# Nanobody substitutions against a peptidoglycan binding-like domain

The target is the peptidoglycan binding-like domain-containing protein from unclassified *Mesorhizobium*; the chain shown may be one domain of it.

Target: MSAPLTTLPGNANKFKEIVLQVQFAMLAYGYYTGELDGTMNPEMRTGLTKLQSDYNLKVTGTITPETLNALRVVAQ

Starting nanobody, numbered sequentially along the chain: QVQLQESGGGSVQAGGSLRLSCVASGSISSFNAMDWYRQAPGKQRELVAGITSNGRTGYGDFVKGRFTISRDNAKNTVYLQMDSLKPEDTAVYYCAAHRPGPPRPPERYWGHGTQVTVSS

Predicted starting complex, target first:
């Protein structure tokens, strides 16, 4: 009998955790001044575009693998 | 060369409290942010709390007001006050620090970790 994946707490909690880590890194490096709550918001999107431009990454305004690597976010 | 040293871990019963300390080998005001992470056996490392050089704080969702991060620049120390501890808080707790890197990429430094064990 296979155990069903009745809870996928990692998907929602994992994304919120990643966003929070990104917010802290962005704030530490001067790209974000908003809430540290693990929720994507317009100020964060704006800061991502500036960070991505400054580091010569594809400017998307979203969290990408290249952005996580540039911020040294622990992706597990 | 940055060194971070955690202390204050130990064993407590559920509902109890612990205060973790992280002492840095340089001025903590030179880091843009300092954080606490934790890792339980078989689980991924997760952010517990962070504090910026100007005192702004953020917490992982599971904290729900039970933990408080603070800093004392004079002692080069960041604290994690943990109250209302639960068995699921059992983990190794790591201190981390962020140094700005322009023109270089940002850098993150890690401590050795301190064990927290909460028994029911």
């Amino acid at each position: 009998m296979s155990a069903p994946l009745t809870t996928l707490p990692g998907n929602a909690n994992k994304f919120k955790e990643i966003v929070l880590q990104v917010q802290f890194a962005m704030l530490a490096y001067g790209y974000y001044t908003g809430e540290l709550d693990g929720t994507m918001n317009p100020e964060m999107r704006t800061g991502l575009t500036k960070l991505q431009s400054d580091y010569n990454l594809k400017v998307t305004g979203t969290i990408t693998p290249e952005t996580l690597n540039a911020l040294r976010v622990v992706a597990q | 060369q940055v060194q971070l040293q955690e202390s204050g871990g130990g064993s407590v019963q559920a509902g109890g409290s612990l205060r973790l300390s992280c002492v840095a080998s340089g001025s903590i005001s030179s880091f843009n942010a300092m954080d606490w992470y934790r890792q339980a056996p078989g689980k991924q490392r997760e952010l517990v709390a962070g504090i910026t050089s100007n005192g702004r704080t953020g917490y992982g969702d599971f904290v729900k007001g039970r933990f408080t991060i603070s800093r004392d620049n004079a002692k080069n120390t960041v604290y994690l006050q943990m109250d209302s501890l639960k068995p699921e808080d059992t983990a190794v707790y790591y201190c981390a620090a962020h140094r700005p890197g322009p023109p270089r990429p940002p850098e993150r430094y890690w401590g050795h970790g301190t064990q927290v064990t909460v028994s029911s």

All structures and binding outcomes described here were computed; none was measured in an experiment.

## G58Q, R99Q and P106I

Engineered together into the starting design, the first current lead, the G58Q, R99Q and P106I substitutions were predicted to preserve binding, so the lead stayed as it was. In CDR2, G58 had only grazed the target's F24 and L36, whereas Q58 lay against F24. In CDR3, R99 had touched target Y29 lightly, and Q99 formed a backbone hydrogen bond to it. P106, also in CDR3, had rested on target Y29 and Y55 with a backbone hydrogen bond to R72; I106 kept all of that and added L71. The extra contacts brought no predicted gain, and the model does not show why.

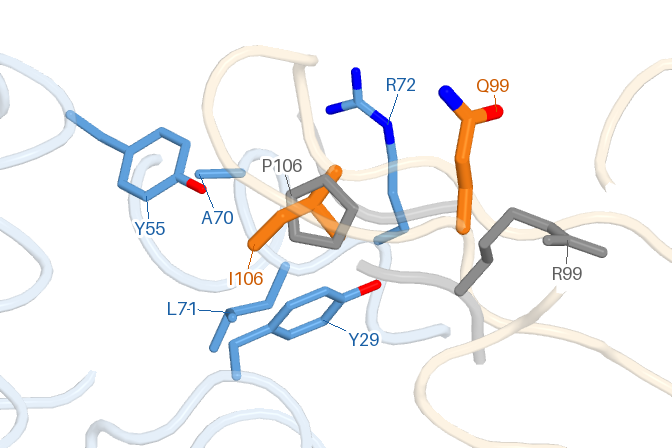
Close-up of R99Q and P106I, with the old side chains in gray, the new ones in orange and target residues Y29, Y55, A70, L71 and R72 in blue. Only one of the repeated predictions is pictured each time, with dashes for its possible hydrogen bonds; the text goes by what most predictions agree on, which may be fewer bonds.

## R104F

The R104F substitution in CDR3 was predicted to be neutral for affinity, and the current lead was kept. R104 had made only light contact with the target's Y55, and F104 did no more. Nearby, binder H98 came to rest on target A28, and the backbone of E107 hydrogen-bonded to target Y29. The aromatic ring probably added little because it found no firm partner.

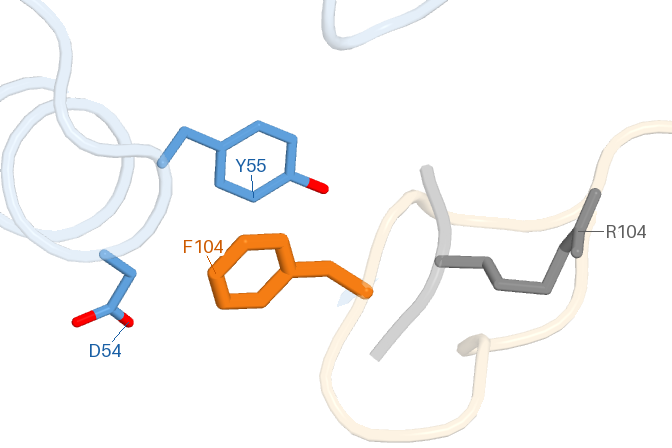
Close-up of R104F beside target residues D54 and Y55.

## P100K

Following P100K in CDR3, the modelled complex showed improved binding, and this candidate became the current lead. Both P100 and K100 only skimmed the target's Y29, so the lysine's own contacts do not explain the gain. The changes lay around it: P102 packed against target Y29 and the backbone of R104 hydrogen-bonded to Y55, while P106 lost its backbone hydrogen bond to R72. The benefit may have come through these neighbors.

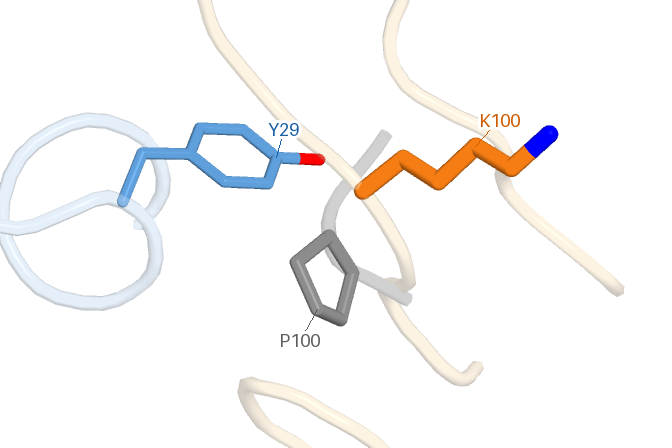
Close-up of P100K beside target residue Y29.

## E107Y

Annotation for E107Y, in CDR3: predicted affinity-reducing. The current lead was unchanged. E107 had touched target Y29 only lightly, and the model could not place Y107 reliably, so its new contacts cannot be read. Losing so slight a contact hardly accounts for the drop; the larger aromatic side chain may simply have fitted poorly.

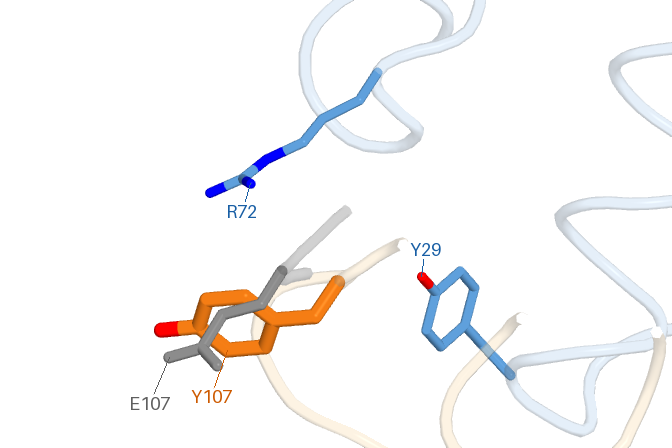
Close-up of E107Y beside target residues Y29 and R72.

## G58L, H98E and P103M

With G58L, H98E and P103M in place, the binder was predicted to outbind the current lead, and it took over that role. The modelled pose shifted. In CDR2, G58 had only brushed target L36, while L58 packed against L20, Q21 and F24. In CDR3, E98 kept H98's packing on target Y29 but lost its hydrogen bond, and M103 lost P103's light touch on D54 and Y55.

Elsewhere, T52 gained target F24 and A28, and Y37 moved from Q21 to V74. D35 lost its packing on F24, and Q44 its hydrogen bond to the backbone of Q76. Leucine's nonpolar side chain suits the patch around F24, but the three substitutions share the credit.

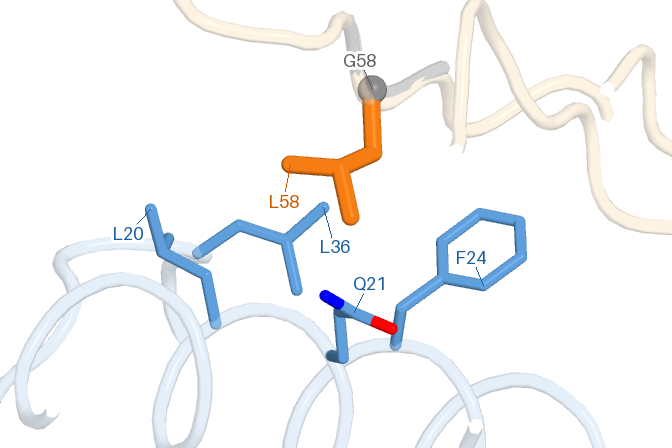
Close-up of G58L, with the old binder laid onto the new pose, beside target residues L20, Q21, F24 and L36.

## D35V, T52R and L58F

Engineered together into the current lead, D35V, T52R and L58F were predicted to loosen binding greatly, and the lead was retained. D35, in CDR1, had only grazed target F24. In CDR2, T52 had packed against target F24, L27 and A28, and L58 against L20, Q21 and F24. None of the three replacements could be placed with confidence. A bulky, charged arginine may sit badly beside those nonpolar residues, but the effects cannot be separated.

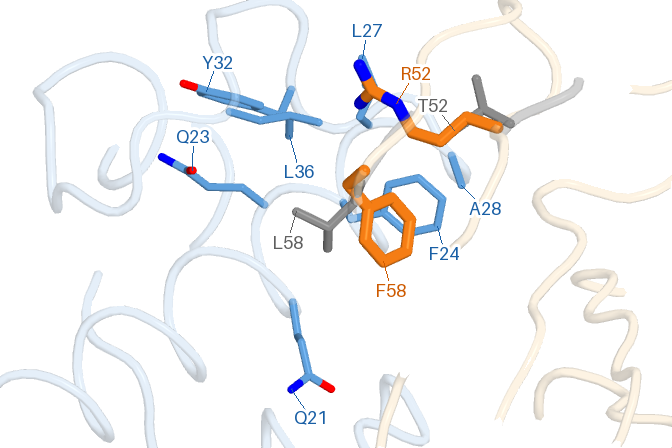
Close-up of T52R and L58F, with the variant laid onto the earlier design's pose, beside target residues Q21, Q23, F24, L27, A28, Y32 and L36.

## A33K

The A33K substitution in CDR1 was predicted to enhance affinity by a large margin, and it was carried forward as the current lead. A33 had packed only against target F24; K33 reached F24, A25, A28 and Y29. The longer side chain probably covered more of this helix surface.

The CDR3 contacts improved too: E98 reached target R72, M103 reached D54 and P105 reached Y55. In exchange, Y37 lost V74, and R56 lost its hydrogen bond to the backbone of G34.

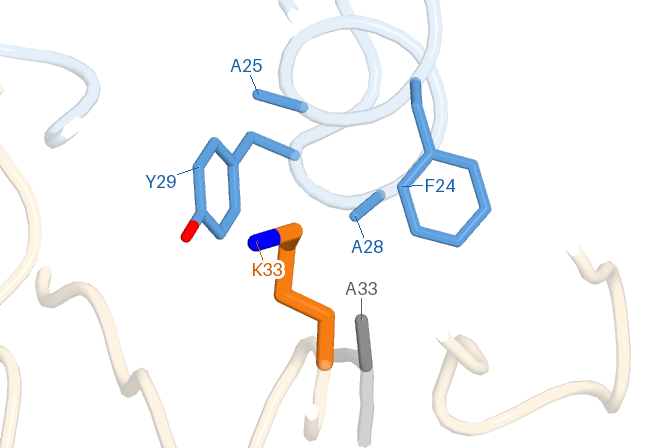
Close-up of A33K beside target residues F24, A25, A28 and Y29.

## R56F, L58G and R108I

Following R56F, L58G and R108I, the modelled complex showed severely impaired binding, and the current lead stood. In CDR2, R56 had lain against target L27, and L58 against L20, Q21 and F24. In CDR3, R108 had packed on target R72 and hydrogen-bonded to its backbone. All three new residues lacked a reliable placement. Glycine has no side chain with which to cover the nonpolar patch, a likely part of the loss, though this candidate alone cannot apportion it.

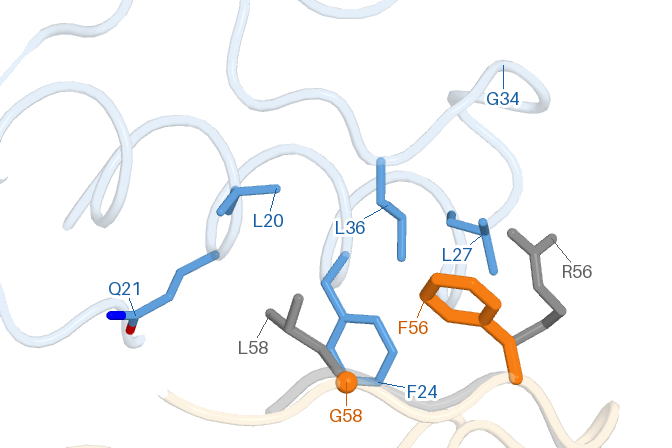
Close-up of R56F and L58G, with the variant laid onto the earlier design's pose, beside target residues L20, Q21, F24, L27, G34 and L36.

## N32S

Annotation for N32S, in CDR1: predicted affinity-neutral. The current lead stayed in place. N32 had packed against target A28 and Y29 and hydrogen-bonded to the backbone of A28. The smaller S32 kept only Y29, while framework residue Y37 regained target V74. That regained contact may have offset the losses.

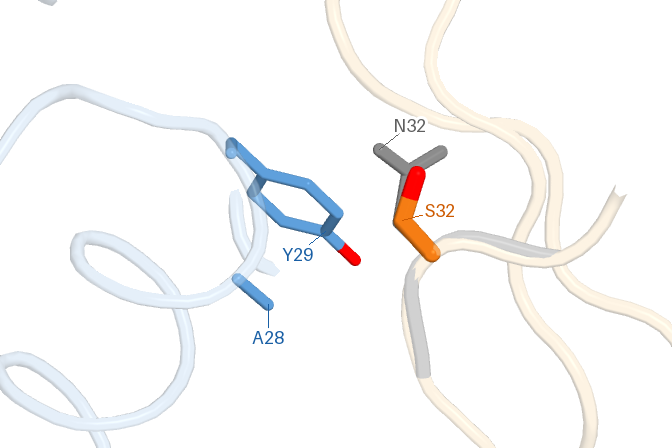
Close-up of N32S beside target residues A28 and Y29.

## D35A, L58A and K100M

With D35A, L58A and K100M in place, the binder was predicted to underperform the current lead by a wide margin, and it was not carried forward. A35 lost D35's light touch on target F24. A58 kept F24 but lost L20 and Q21. K100 had rested on target Y29 and Y31, while M100 spread over Y29, Y55, A70 and L71.

D61 gained a salt bridge with target K16, but K33 lost A25 and E98 lost its hydrogen bond to Y29. The shortened side chain at 58 is a plausible cause, though not an isolated one.

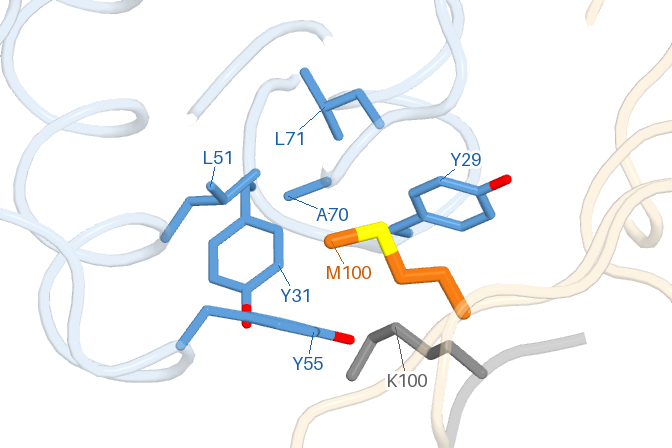
Close-up of K100M beside target residues Y29, Y31, L51, Y55, A70 and L71.

## N32H

Engineered into the current lead, N32H in CDR1 was predicted to preserve binding, and the lead did not change. Like S32, H32 packed against target Y29 but gave up A28 and the hydrogen bond to its backbone. That bond therefore seems to contribute little to predicted affinity.

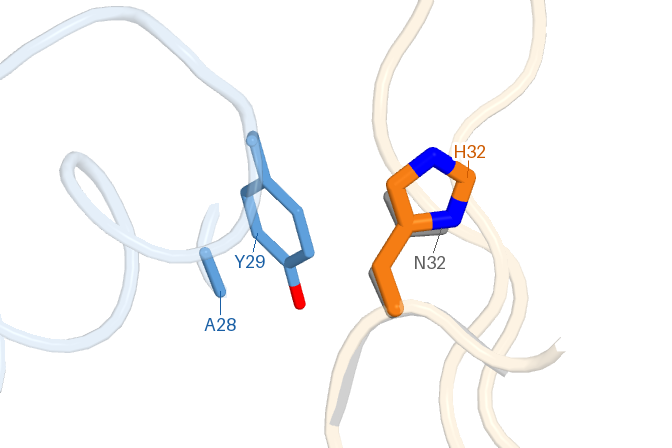
Close-up of N32H beside target residues A28 and Y29.

## L58G

The L58G substitution in CDR2 was predicted to reduce affinity drastically, leaving the current lead as it was. L58 had packed against target L20, Q21 and F24; G58 could not be placed reliably. With no other change present, the loss belongs to this position, probably because glycine leaves the nonpolar patch uncovered.

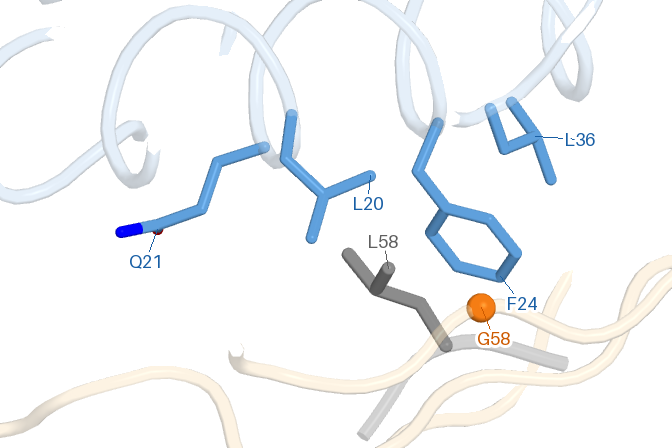
Close-up of L58G beside target residues L20, Q21, F24 and L36.

## T52R, L58I and K100Y

Following T52R, L58I and K100Y, the modelled complex showed severely impaired binding, and the current lead was kept. T52 had packed against target F24 and A28, L58 against L20, Q21 and F24, and K100 against Y29 and Y31. None of the replacements was placed with confidence. Isoleucine is nonpolar like leucine, so the large charged arginine at 52 is a reasonable suspect, but no more than that.

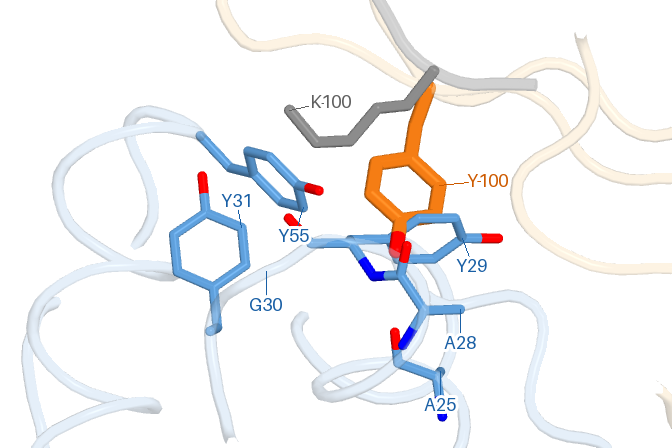
Close-up of K100Y, with the variant laid onto the earlier design's pose, beside target residues A25, A28, Y29, G30, Y31 and Y55.

## N32S, T52A and L58T

Annotation for N32S, T52A and L58T: strongly affinity-reducing, by prediction. The current lead held. N32 had contacted target A28 and Y29, T52 had contacted F24 and A28, and L58 had covered L20, Q21 and F24. No new residue had a dependable placement. N32S alone had been neutral, so the CDR2 changes are the likelier source; threonine at 58 is smaller and more polar than leucine.

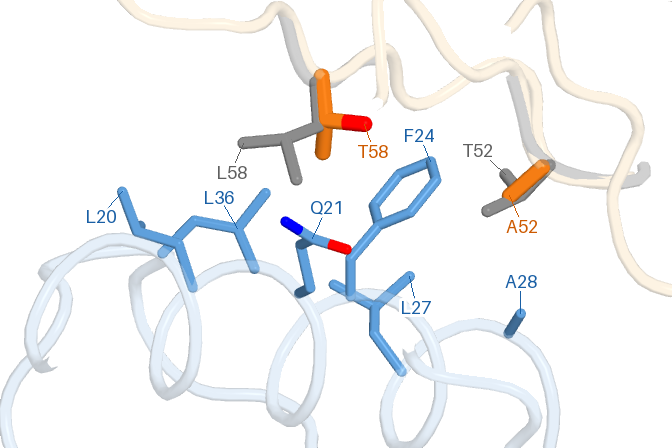
Close-up of T52A and L58T, with the variant laid onto the earlier design's pose, beside target residues L20, Q21, F24, L27, A28 and L36.

## L58K

With L58K in place, the binder was predicted to underperform the current lead by a wide margin, so the lead remained. L58 had packed against target L20, Q21 and F24, and K58 had no reliable placement. Lysine is long enough to reach, but its charge probably suits this largely nonpolar patch poorly.

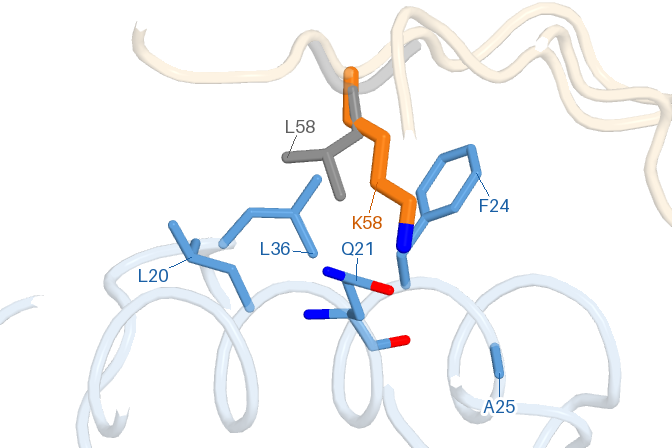
Close-up of L58K, with the variant laid onto the earlier design's pose, beside target residues L20, Q21, F24, A25 and L36.

## N54G, M103G and R108E

Engineered together into the current lead, N54G, M103G and R108E were predicted to loosen binding, and the lead was retained. Position 54, in CDR2, made no steady target contact before or after. In CDR3, M103 had packed against target D54, which G103 merely grazed. E108 replaced R108's hydrogen bond to the R72 backbone with a salt bridge to R72, and P105 lost A70. The smaller residue at 103 may have cost more than the salt bridge returned.

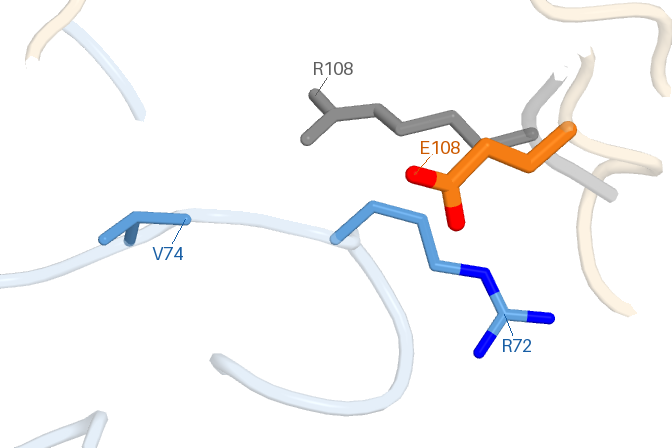
Close-up of R108E beside target residues R72 and V74.

## N32S, G101V and R108N

The N32S, G101V and R108N substitutions were together predicted to enhance affinity, and this candidate became the current lead. S32 packed against target A28 and Y29 but lacked N32's hydrogen bond to the A28 backbone. V101, in CDR3, touched the target no more than G101 had. N108 still packed against target R72 without R108's hydrogen bond to its backbone.

Y37 regained V74, while E98 lost its hydrogen bond to Y29. Removing a positive charge beside R72 may have helped, but the contributions were not separated.

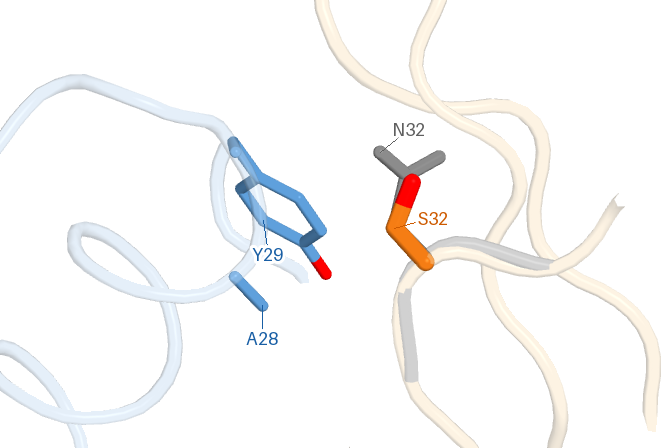
Close-up of N32S beside target residues A28 and Y29.

## P106R

Following P106R in CDR3, the modelled complex showed severely impaired binding, and the current lead stayed in place. P106 had packed against target Y29 and Y55, with a backbone hydrogen bond to R72. R106 packed against Y29, L71 and R72, and its side chain hydrogen-bonded to the L71 backbone, but Y55 and the bond to R72 were lost. K33 also lost Y29, and M103 lost D54. Placing a positive charge near target R72 was probably unfavorable.

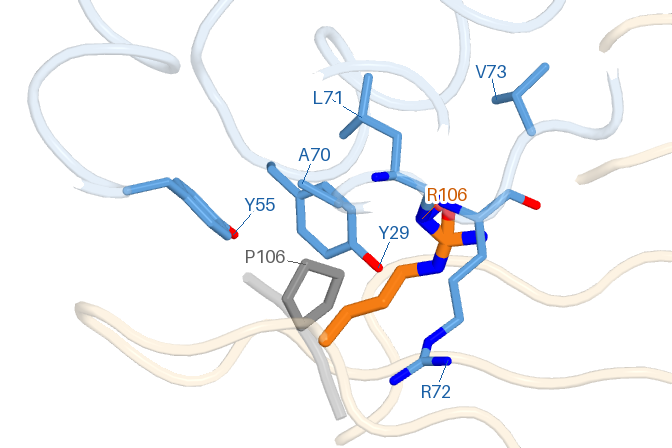
Close-up of P106R beside target residues Y29, Y55, A70, L71, R72 and V73.

## Final design

The best design overall was the candidate carrying N32S, G101V and R108N on top of P100K, G58L, H98E, P103M and A33K. It was predicted to bind far better than the starting nanobody, with a confidently modelled interface.

Final nanobody: QVQLQESGGGSVQAGGSLRLSCVASGSISSFSKMDWYRQAPGKQRELVAGITSNGRTLYGDFVKGRFTISRDNAKNTVYLQMDSLKPEDTAVYYCAAERKVPMRPPENYWGHGTQVTVSS

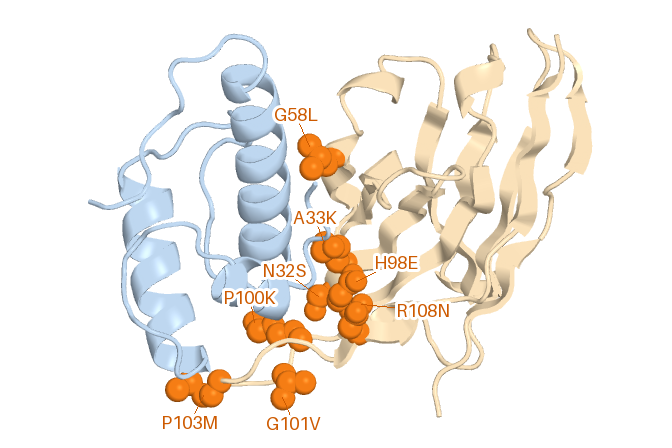
The whole final complex, with the target in pale blue, the binder in pale orange and the side chains that differ from the start as orange spheres.

## What this target wants from a binder

The predictions favor a nonpolar side chain at binder position 58, set against target L20, Q21 and F24. Leucine served there, while glycine and lysine each failed alone. Alanine, threonine, isoleucine and phenylalanine appeared only in failed combinations, so their own effects remain open.

At position 33, they favor a long side chain such as lysine, which spans target F24, A25, A28 and Y29. Threonine at 52 is worth keeping beside F24 and A28, since arginine and alanine there appeared only in losing sets. Position 32 is tolerant: serine and histidine were both neutral alone.

In CDR3, lysine at 100 was favored over proline. Position 106 accepted proline and, within a neutral set, isoleucine, but arginine near target R72 is best avoided. Asparagine at 108 belonged to an improved set, and glutamate to a weaker one despite its salt bridge, so a new charge pair does not guarantee a gain. Glutamate at 98 and methionine at 103 came with the improved designs, though neither was tested alone. Tyrosine at 107 is disfavored.